# Editing a minibinder against a phage gp6-like head-tail connector protein

The target is a phage gp6-like head-tail connector protein from Bacillales.

Target sequence: MEPSIALRTRLRRLLNEVIPAGGTEANTNFTDAELDLILTESVDLNAAASTGWLEKAGLLEGEIESYTTGNESYDLTSLKDKLNHAMVMANKYAEMSAAAAAKTASGVMLRVCPPKVL

Starting binder: DDDSLSSSSLGILLAFRIAFSVFRALMRRARKRGLSPDDEGGEDFISRALRLAFKLFFRFVRYYHHHHQ

The predicted pose of the binder on its target:
């Protein structure tokens, strides 16, 4: 999709990456350029949010691995909880984007209780 | 078959999204720390990125199995 300041601002809210008062993009996990790239690659805002949460999950997976490589005394519970939250949010937004795409493709509301229908 | 509910197509798209997101996340971490992407424990960047993508992909597979069974 075409990035814009408005879309970038909304994306920051969906990612919980709002620039703090008196701060800059450096106080967050994403620069504006990185968010614009995510928007460019995404079919809609929900897909962009899913990608952003996936990137946050990737950062957390890397942090956990770095600590476990030789630092088994560190408490990883907080990092694992943050990773699980990021995965849940990434899946939530992916499902919201997929639901919108399914409506567009079929033109009929899709009610699928199981993940697969034969 | 772009409107398919095929498990193969969905799995491929998820794997691609995860791999791409992990590569970009690692670049961001390196930028934030002021380090080269290839300085992490003597392992090359691509190998580490693939391992982390696999770990994260496996977490998503487990999540789907728990919530869609």
């Amino acid at each position: 999709m075409e990035p814009s300041i408005a879309l970038r601002t909304r994306l920051r809210r969906l990612l919980n990456e709002v620039i703090p008062a008196g701060g800059t993009e450096a106080n967050t996990n994403f620069t504006d350029a990185e968010l614009d790239l995510i928007l460019t690659e995404s079919v809609d805002l929900n897909a962009a949010a899913s990608t952003g949460w996936l990137e946050k999950a990737g950062l957390l997976e890397g942090e956990i691995e770095s600590y476990t490589t030789g630092n088994e005394s560190y408490d990883l519970t907080s990092l694992k909880d943050k990773l699980n939250h990021a995965m849940v949010m990434a899946n939530k937004y992916a499902e919201m984007s997929a639901a919108a795409a399914a409506k567009t493709a079929s033109g009929v509301m899709l009610r699928v209780c199981p993940p697969k229908v034969l | 078959d772009d409107d398919s509910l095929s498990s193969s197509s969905l799995g491929i798209l998820l794997a691609f999204r995860i791999a791409f997101s992990v590569f970009r996340a690692l670049m961001r971490r390196a930028r934030k720390r002021g380090l080269s992407p290839d300085d992490e424990g003597g392992e090359d960047f691509i190998s580490r990125a693939l391992r982390l993508a696999f770990k994260l992909f496996f977490r998503f597979v487990r999540y789907y199995h728990h919530h869609h069974q």

All structures and binding effects here are computed, and it would take experiments to confirm them.

## S6R, K32R and H67K

The binder's S6 and H67 have no steady contact with the target, while K32, on its first helix, grazes the target's N29. Following these edits, the complex shows improved predicted binding, and this becomes the working design.

R6 stays out of the interface. R32 hydrogen-bonds to the backbone of the target's T28 and N29, rests against N29 and F30, and forms a salt bridge with E34. On the second helix, K67 pairs with the target's E95. Long, positive side chains probably suit these acidic sites, though the credit cannot be divided.

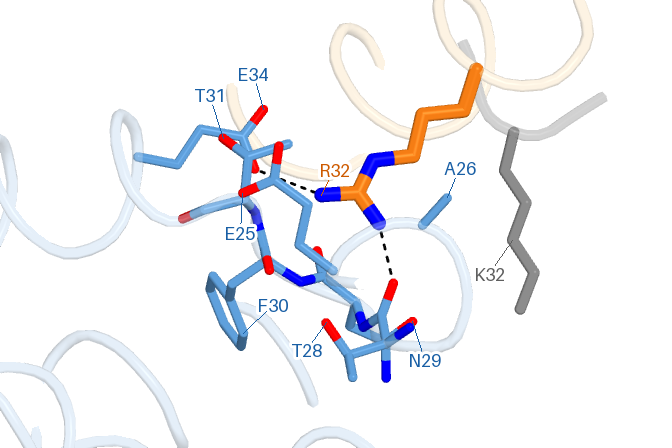
K32R near the target's T28, N29, F30 and E34, with the old side chain gray, the new one orange and target residues blue. Only one of the repeated predictions is pictured each time, with dashes for its possible hydrogen bonds; the description keeps to bonds found in a majority of the models.

## A25M, L52I and R59L

Binder A25 touches the target's E55 and L59, and L52 lies against its E61, G62 and E65. R59 bridges to the target's E61 and leans on L83 and M87. For this variant, predicted binding strength shrinks, so the edits are dropped.

The binder shifts. M25 keeps alanine's partners and I52 meets the target's G58 and E61, but the leucine at 59 only brushes M87. Losing the salt bridge there is a plausible cost.

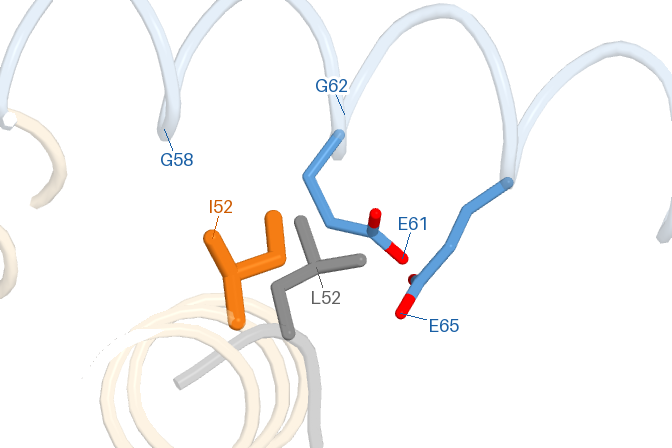
L52I beside the target's G58, E61, G62 and E65.

## R24I, R28E and R29I

These first-helix arginines all pair with target glutamates: R24 with E41 and E55, R28 with E34 and E55, and R29 with E63. On this prediction, the edits would make binding far weaker.

The binder has no reliable placement. Stripping positive charge from this face and adding a glutamate probably clashes with the acidic surface opposite.

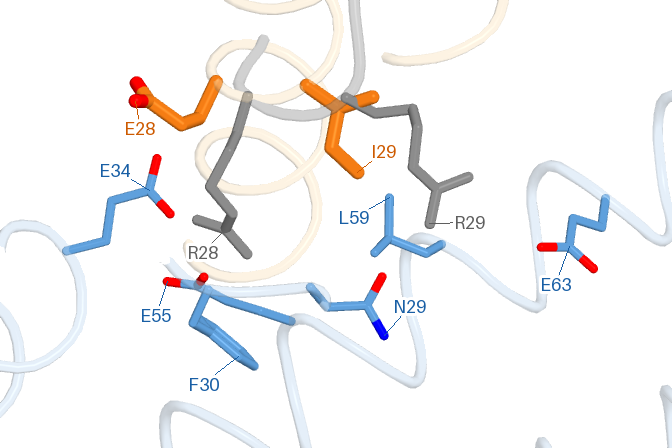
R29I and R28E, laid onto the earlier pose, near the target's E34, E55, L59 and E63.

## S21F, R29V and L52N

Binder S21 sits against the target's L54 and E55, R29 contacts its N29, L59 and E63, and L52 covers E61, G62 and E65. Following these edits, the modelled complex shows severely impaired binding.

No dependable pose emerges. Valine cannot replace arginine's polar bonds, and asparagine offers less greasy surface than leucine, so either could contribute.

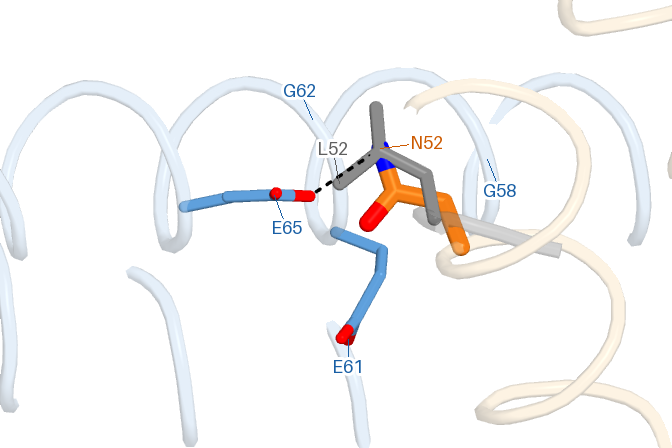
L52N near the target's G58, E61, G62 and E65.

## S7L, L52I and R59L

Binder S7 is free of steady contacts, while L52 and R59 both meet the target's E61. For this variant, the expected strength of binding falls.

L7 finds no partner, and I52 touches only E61. The new leucine at 59 reaches the target's L83 and M87 but cannot form a salt bridge. Binder K55 now pairs with E61, apparently without making up the difference.

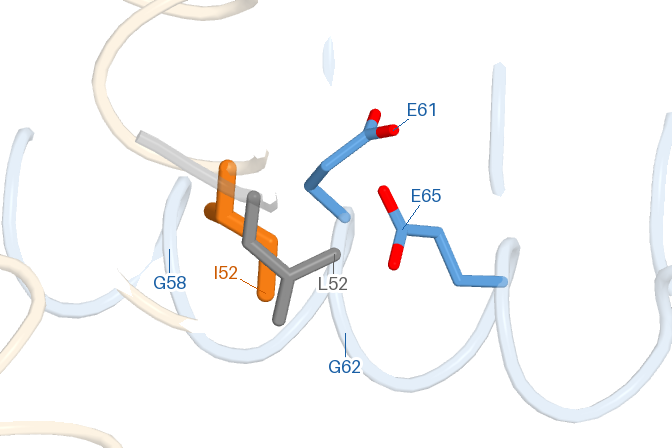
L52I with the target's G58, E61, G62 and E65.

## A25L, R32S and R48Q

Binder A25 faces the target's E55 and L59, and R32 holds its T28–F30 loop and E34. R48 bonds to the target's G62 backbone, E65 and S66. On this prediction, the edits would weaken binding.

The pose moves, and L25 settles against the target's F30, E34 and L59. Neither S32 nor Q48 keeps a steady contact, suggesting that the added packing does not repay the lost polar bonds.

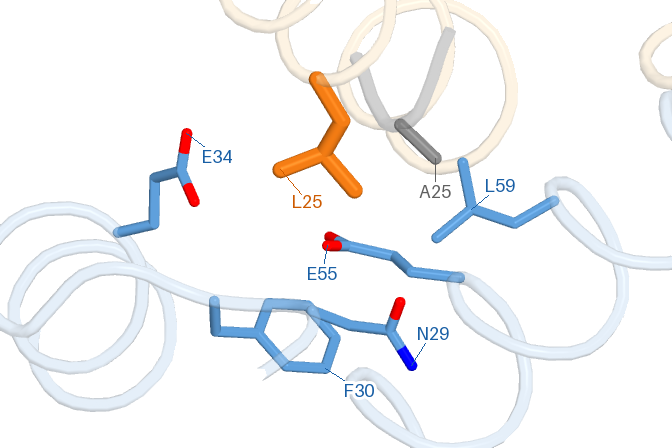
A25L near the target's F30, E34, E55 and L59.

## D2N, L13F and Y64W

Binder D2 and L13 have no lasting target contacts. Y64 hydrogen-bonds to the target's N91 and touches P114. Following these edits, predicted binding is badly impaired.

The binder's position becomes uncertain. Tryptophan is bulkier than tyrosine and lacks its hydroxyl, which may matter beside N91, but the other edits could also be responsible.

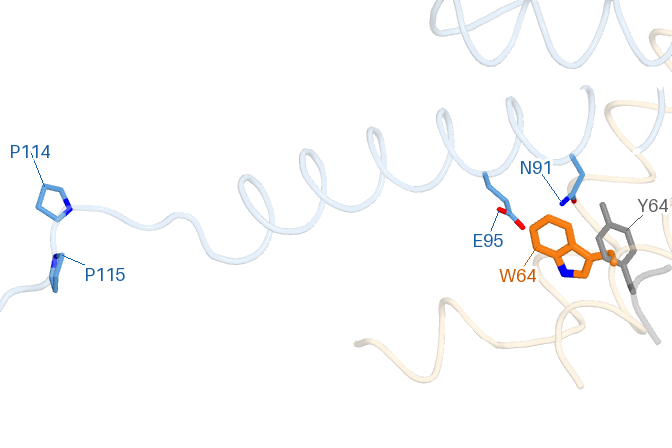
Y64W near the target's N91, E95 and P114.

## I18F, R28N and R32K

Binder I18 rests on the target's L54, while R28 and R32 both engage its N29, F30 and E34. For this variant, computed binding strength drops sharply.

No trustworthy complex is found. Asparagine loses the charge at 28, and lysine offers fewer hydrogen-bond donors at 32, so the hold around the target's E34 may loosen.

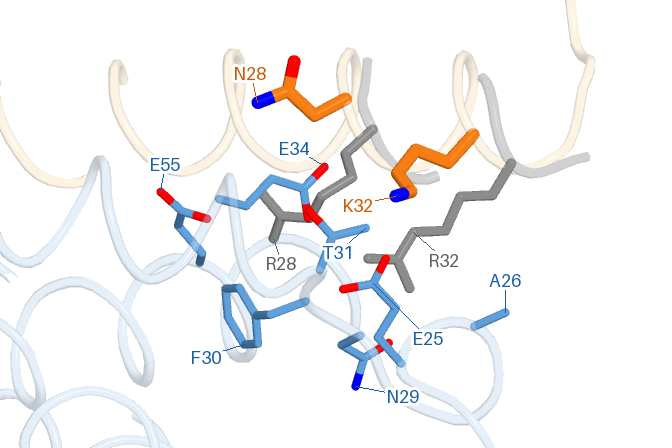
R32K and R28N, overlaid on the earlier pose, near the target's N29, F30, E34 and E55.

## R17F, R32K and R51K

Binder R17 hydrogen-bonds to the target's S50 and touches L54. R32 holds the target's N29 loop and E34, and R51 pairs with its E65. On this prediction, the edits would make binding much weaker.

The pose is unresolved. Both lysines preserve charge, so arginine's reach and shape may matter, although R17F confounds that reading.

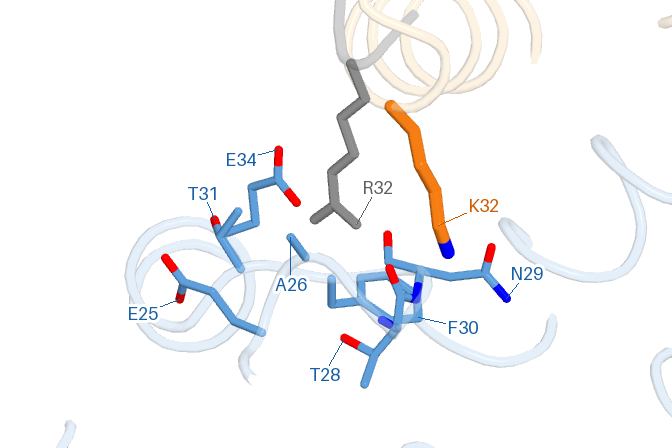
R32K, placed on the earlier pose, beside the target's T28, N29, F30 and E34.

## R48K, R59K and K67R

Binder R48, R59 and K67 form salt bridges with the target's E65, E61 and E95, respectively. Following these swaps, the complex shows greatly impaired predicted binding.

Every charge is retained, yet the binder has no convincing placement. Lysine and arginine appear not to be interchangeable at one or more of these sites.

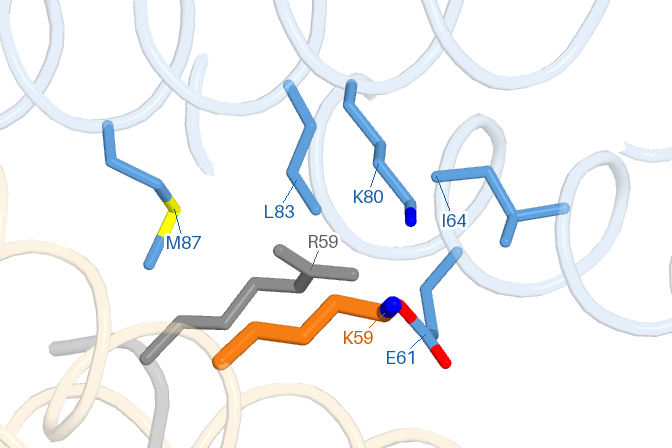
R59K near the target's E61, L83 and M87.

## A25K, R32T and F60I

Binder A25 touches the target's E55 and L59, R32 bridges to its E34, and F60 lies across L54 and M87. For this variant, expected binding strength shrinks greatly.

The docking is unreliable. Threonine is probably too short for arginine's loop contacts, and isoleucine may cover the hydrophobic patch less well than a ring.

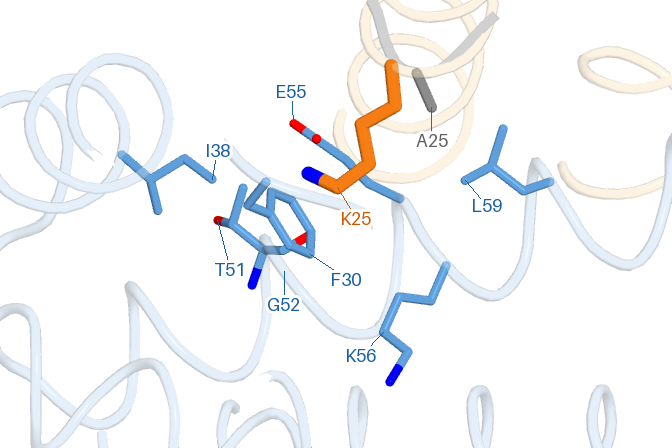
A25K, laid onto the earlier pose, near the target's E55 and L59.

## L13Q, F60Y and Y64E

Binder L13 has no steady target partner, F60 meets the target's L54 and M87, and Y64 meets its N91 and P114. On this prediction, binding would be far weaker.

No clear pose remains. The added hydroxyl at 60 may suit its greasy neighbours poorly, and E64 brings negative charge toward an acidic target.

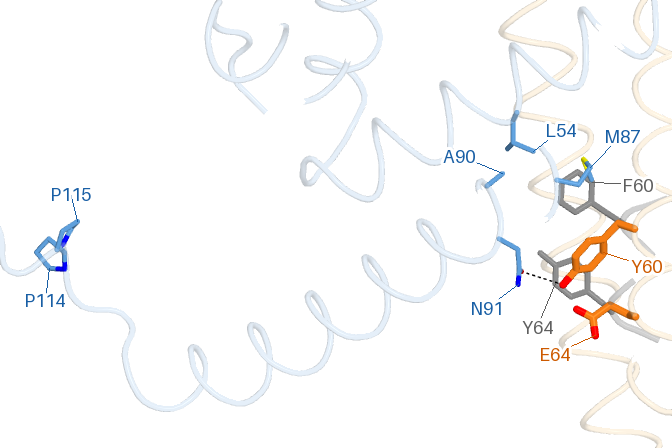
F60Y and Y64E near the target's L54, M87, N91 and P114.

## D2W, R17V and S21K

Binder D2 makes no steady contact, R17 touches the target's S50 and L54, and S21 touches its L54 and E55. Following these edits, modelled binding is impaired.

K21 hydrogen-bonds to the target's T51 and lies against L54, but W2 and V17 engage nothing. Binder R48 also loses its bond to the target's S66. In this pose, the losses seem to outweigh the gain.

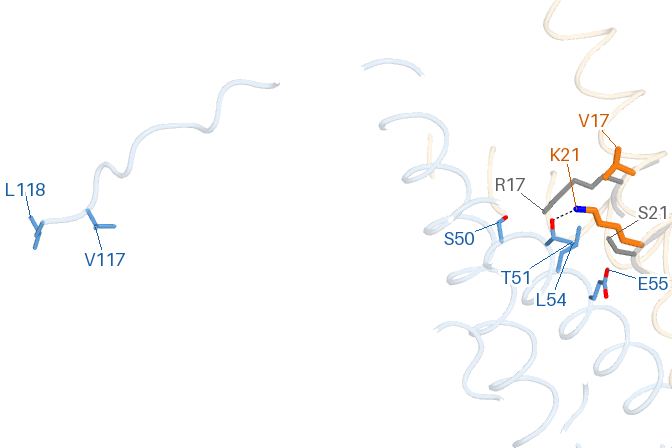
S21K and R17V near the target's S50, T51, L54 and E55.

## D2W, L13W and A25L

Of these binder residues, only A25 steadily touches the target, at E55 and L59. For this variant, predicted binding strength falls steeply.

The binder cannot be placed with confidence, and the contacts do not explain why. D2W and A25L have each appeared in designs that kept a pose, which casts some suspicion on L13W.

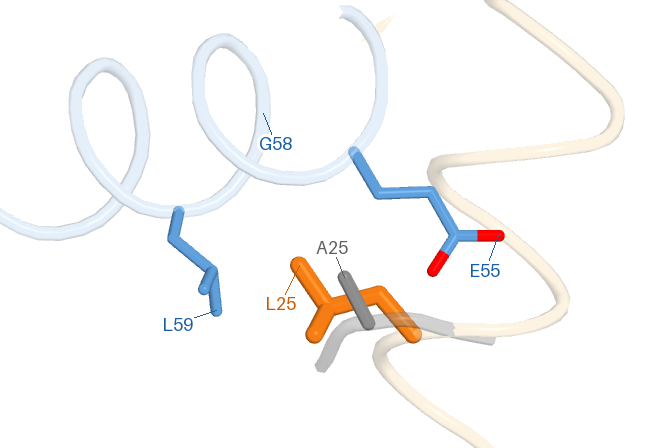
A25L beside the target's E55, G58 and L59.

## F20Y, R51E and K67R

Binder F20 skims the target's E41, while R51 and K67 pair with its E65 and E95. On this prediction, the edits would weaken binding greatly.

The pose is uncertain. R51E turns attraction to the target's E65 into likely repulsion, the most obvious chemical cost.

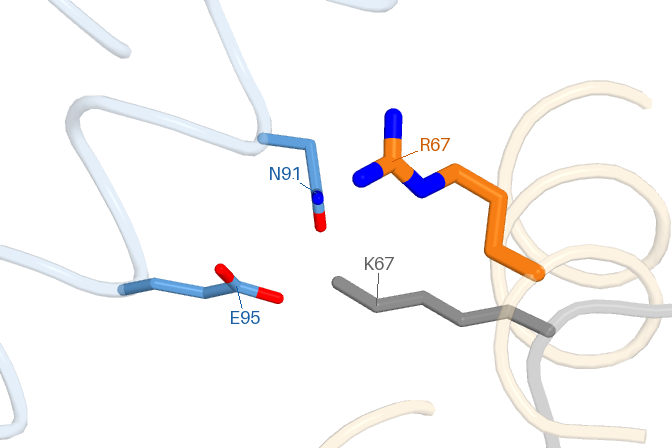
K67R near the target's N91 and E95.

## R6D, R29M and R59L

Binder R6 has no steady partner, whereas R29 and R59 bridge to the target's E63 and E61. Following these edits, the computed complex shows severely impaired binding.

No reliable arrangement appears. Methionine and leucine can imitate arginine's greasy stem but not its charged tip, which this acidic surface probably favors.

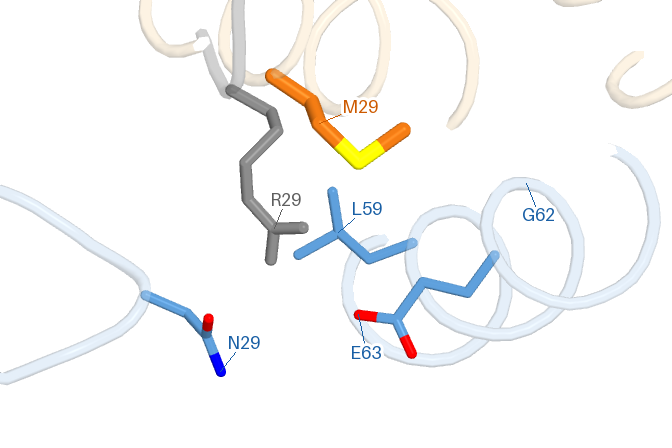
R29M near the target's N29, L59 and E63.

## R17S, R48S and R59L

Binder R17 bonds to the target's S50, R48 to its G62, E65 and S66, and R59 to E61. For this variant, expected binding strength plunges.

The complex is again ill defined, plausibly because polar links disappear from both helices at once.

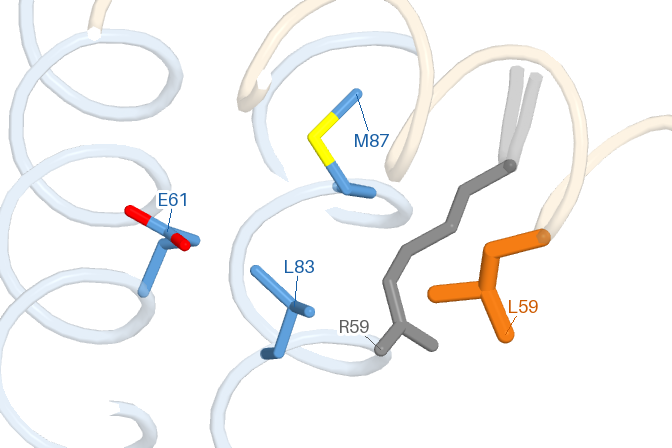
R59L beside the target's E61, L83 and M87.

## A25G, R51G and K67R

Binder A25 contacts the target's E55 and L59, R51 its E65, and K67 its E95. On this prediction, binding would be much weaker.

No credible pose results. Glycine removes side-chain contacts and tends to destabilize helices. K67R has also featured in other steep declines, though never alone.

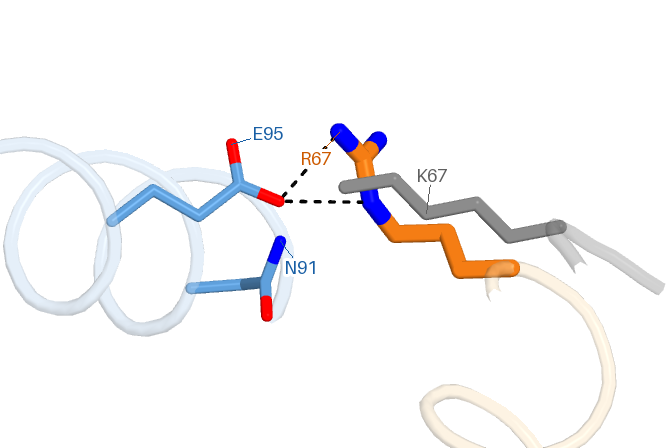
K67R with the target's N91 and E95.

## I18N, A25M and L52I

Binder I18 touches the target's L54, A25 its E55 and L59, and L52 its E61, G62 and E65. Following these edits, the complex shows greatly improved predicted binding, and this becomes the working design.

N18 and M25 keep their predecessors' partners, while I52 lies against the target's E61 and G62. The binder shifts: V22 now meets the target's L54 and G58, and R28 reaches its L37. Meanwhile, binder R17 lets go of the target's S50 and L54, and S21 leaves L54.

A25M and L52I fared worse when combined with R59L. Keeping R59, adding N18, or both may let the shifted helix sit better, but no design separates these effects.

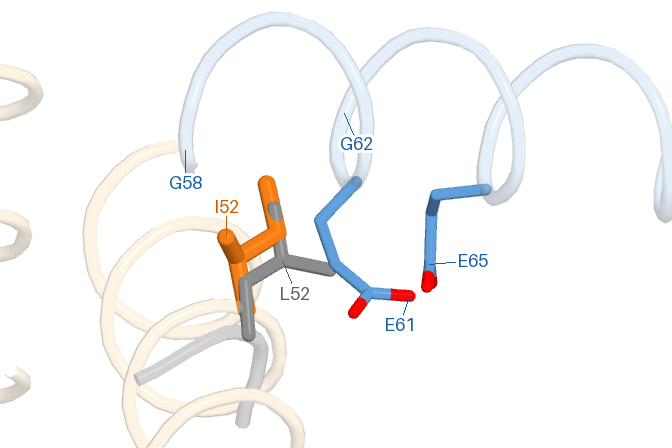
L52I against the target's G58, E61, G62 and E65.

## The resulting binder

The best design carries S6R, I18N, A25M, K32R, L52I and H67K. Its interface is confidently modelled, and it is predicted to bind far better than the starting binder.

Final sequence: DDDSLRSSSLGILLAFRNAFSVFRMLMRRARRRGLSPDDEGGEDFISRALRIAFKLFFRFVRYYHHKHQ

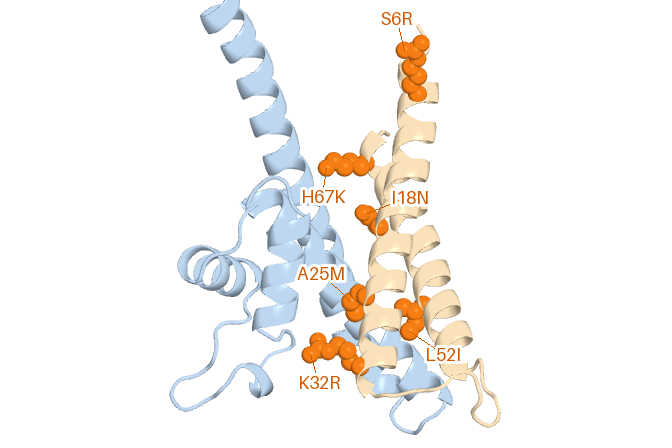
The whole final complex, with the target pale blue, the binder pale orange and side chains that differ from the start as orange spheres.

## What this target wants

The predictions favor long, positive side chains facing the target's glutamates. On the binder's first helix, R24 pairs with E41, R28 with E55, and R29 and R32 with E34. On the second, R51 pairs with E65, R59 with E61, and K67 with E95.

Between these charges, they favor close, mostly hydrophobic packing. Binder V22 and M25 cover the target's L54, G58 and L59, with the polar N18 alongside L54. Binder I52 and L56 follow the target's A57–G62 stretch, F60 spans its L54 and M87, and Y63 rests on M87 while hydrogen-bonding to N91.

The predictions disfavor acidic residues on this face, glycine in the helices and casual swaps between arginine and lysine. Every design that replaces binder R29, R32, R51, R59 or F60 fares worse, as does every one that changes L13, despite its lack of steady target contact. Because the edits come in groups, these patterns support keeping those residues without showing that any one is indispensable.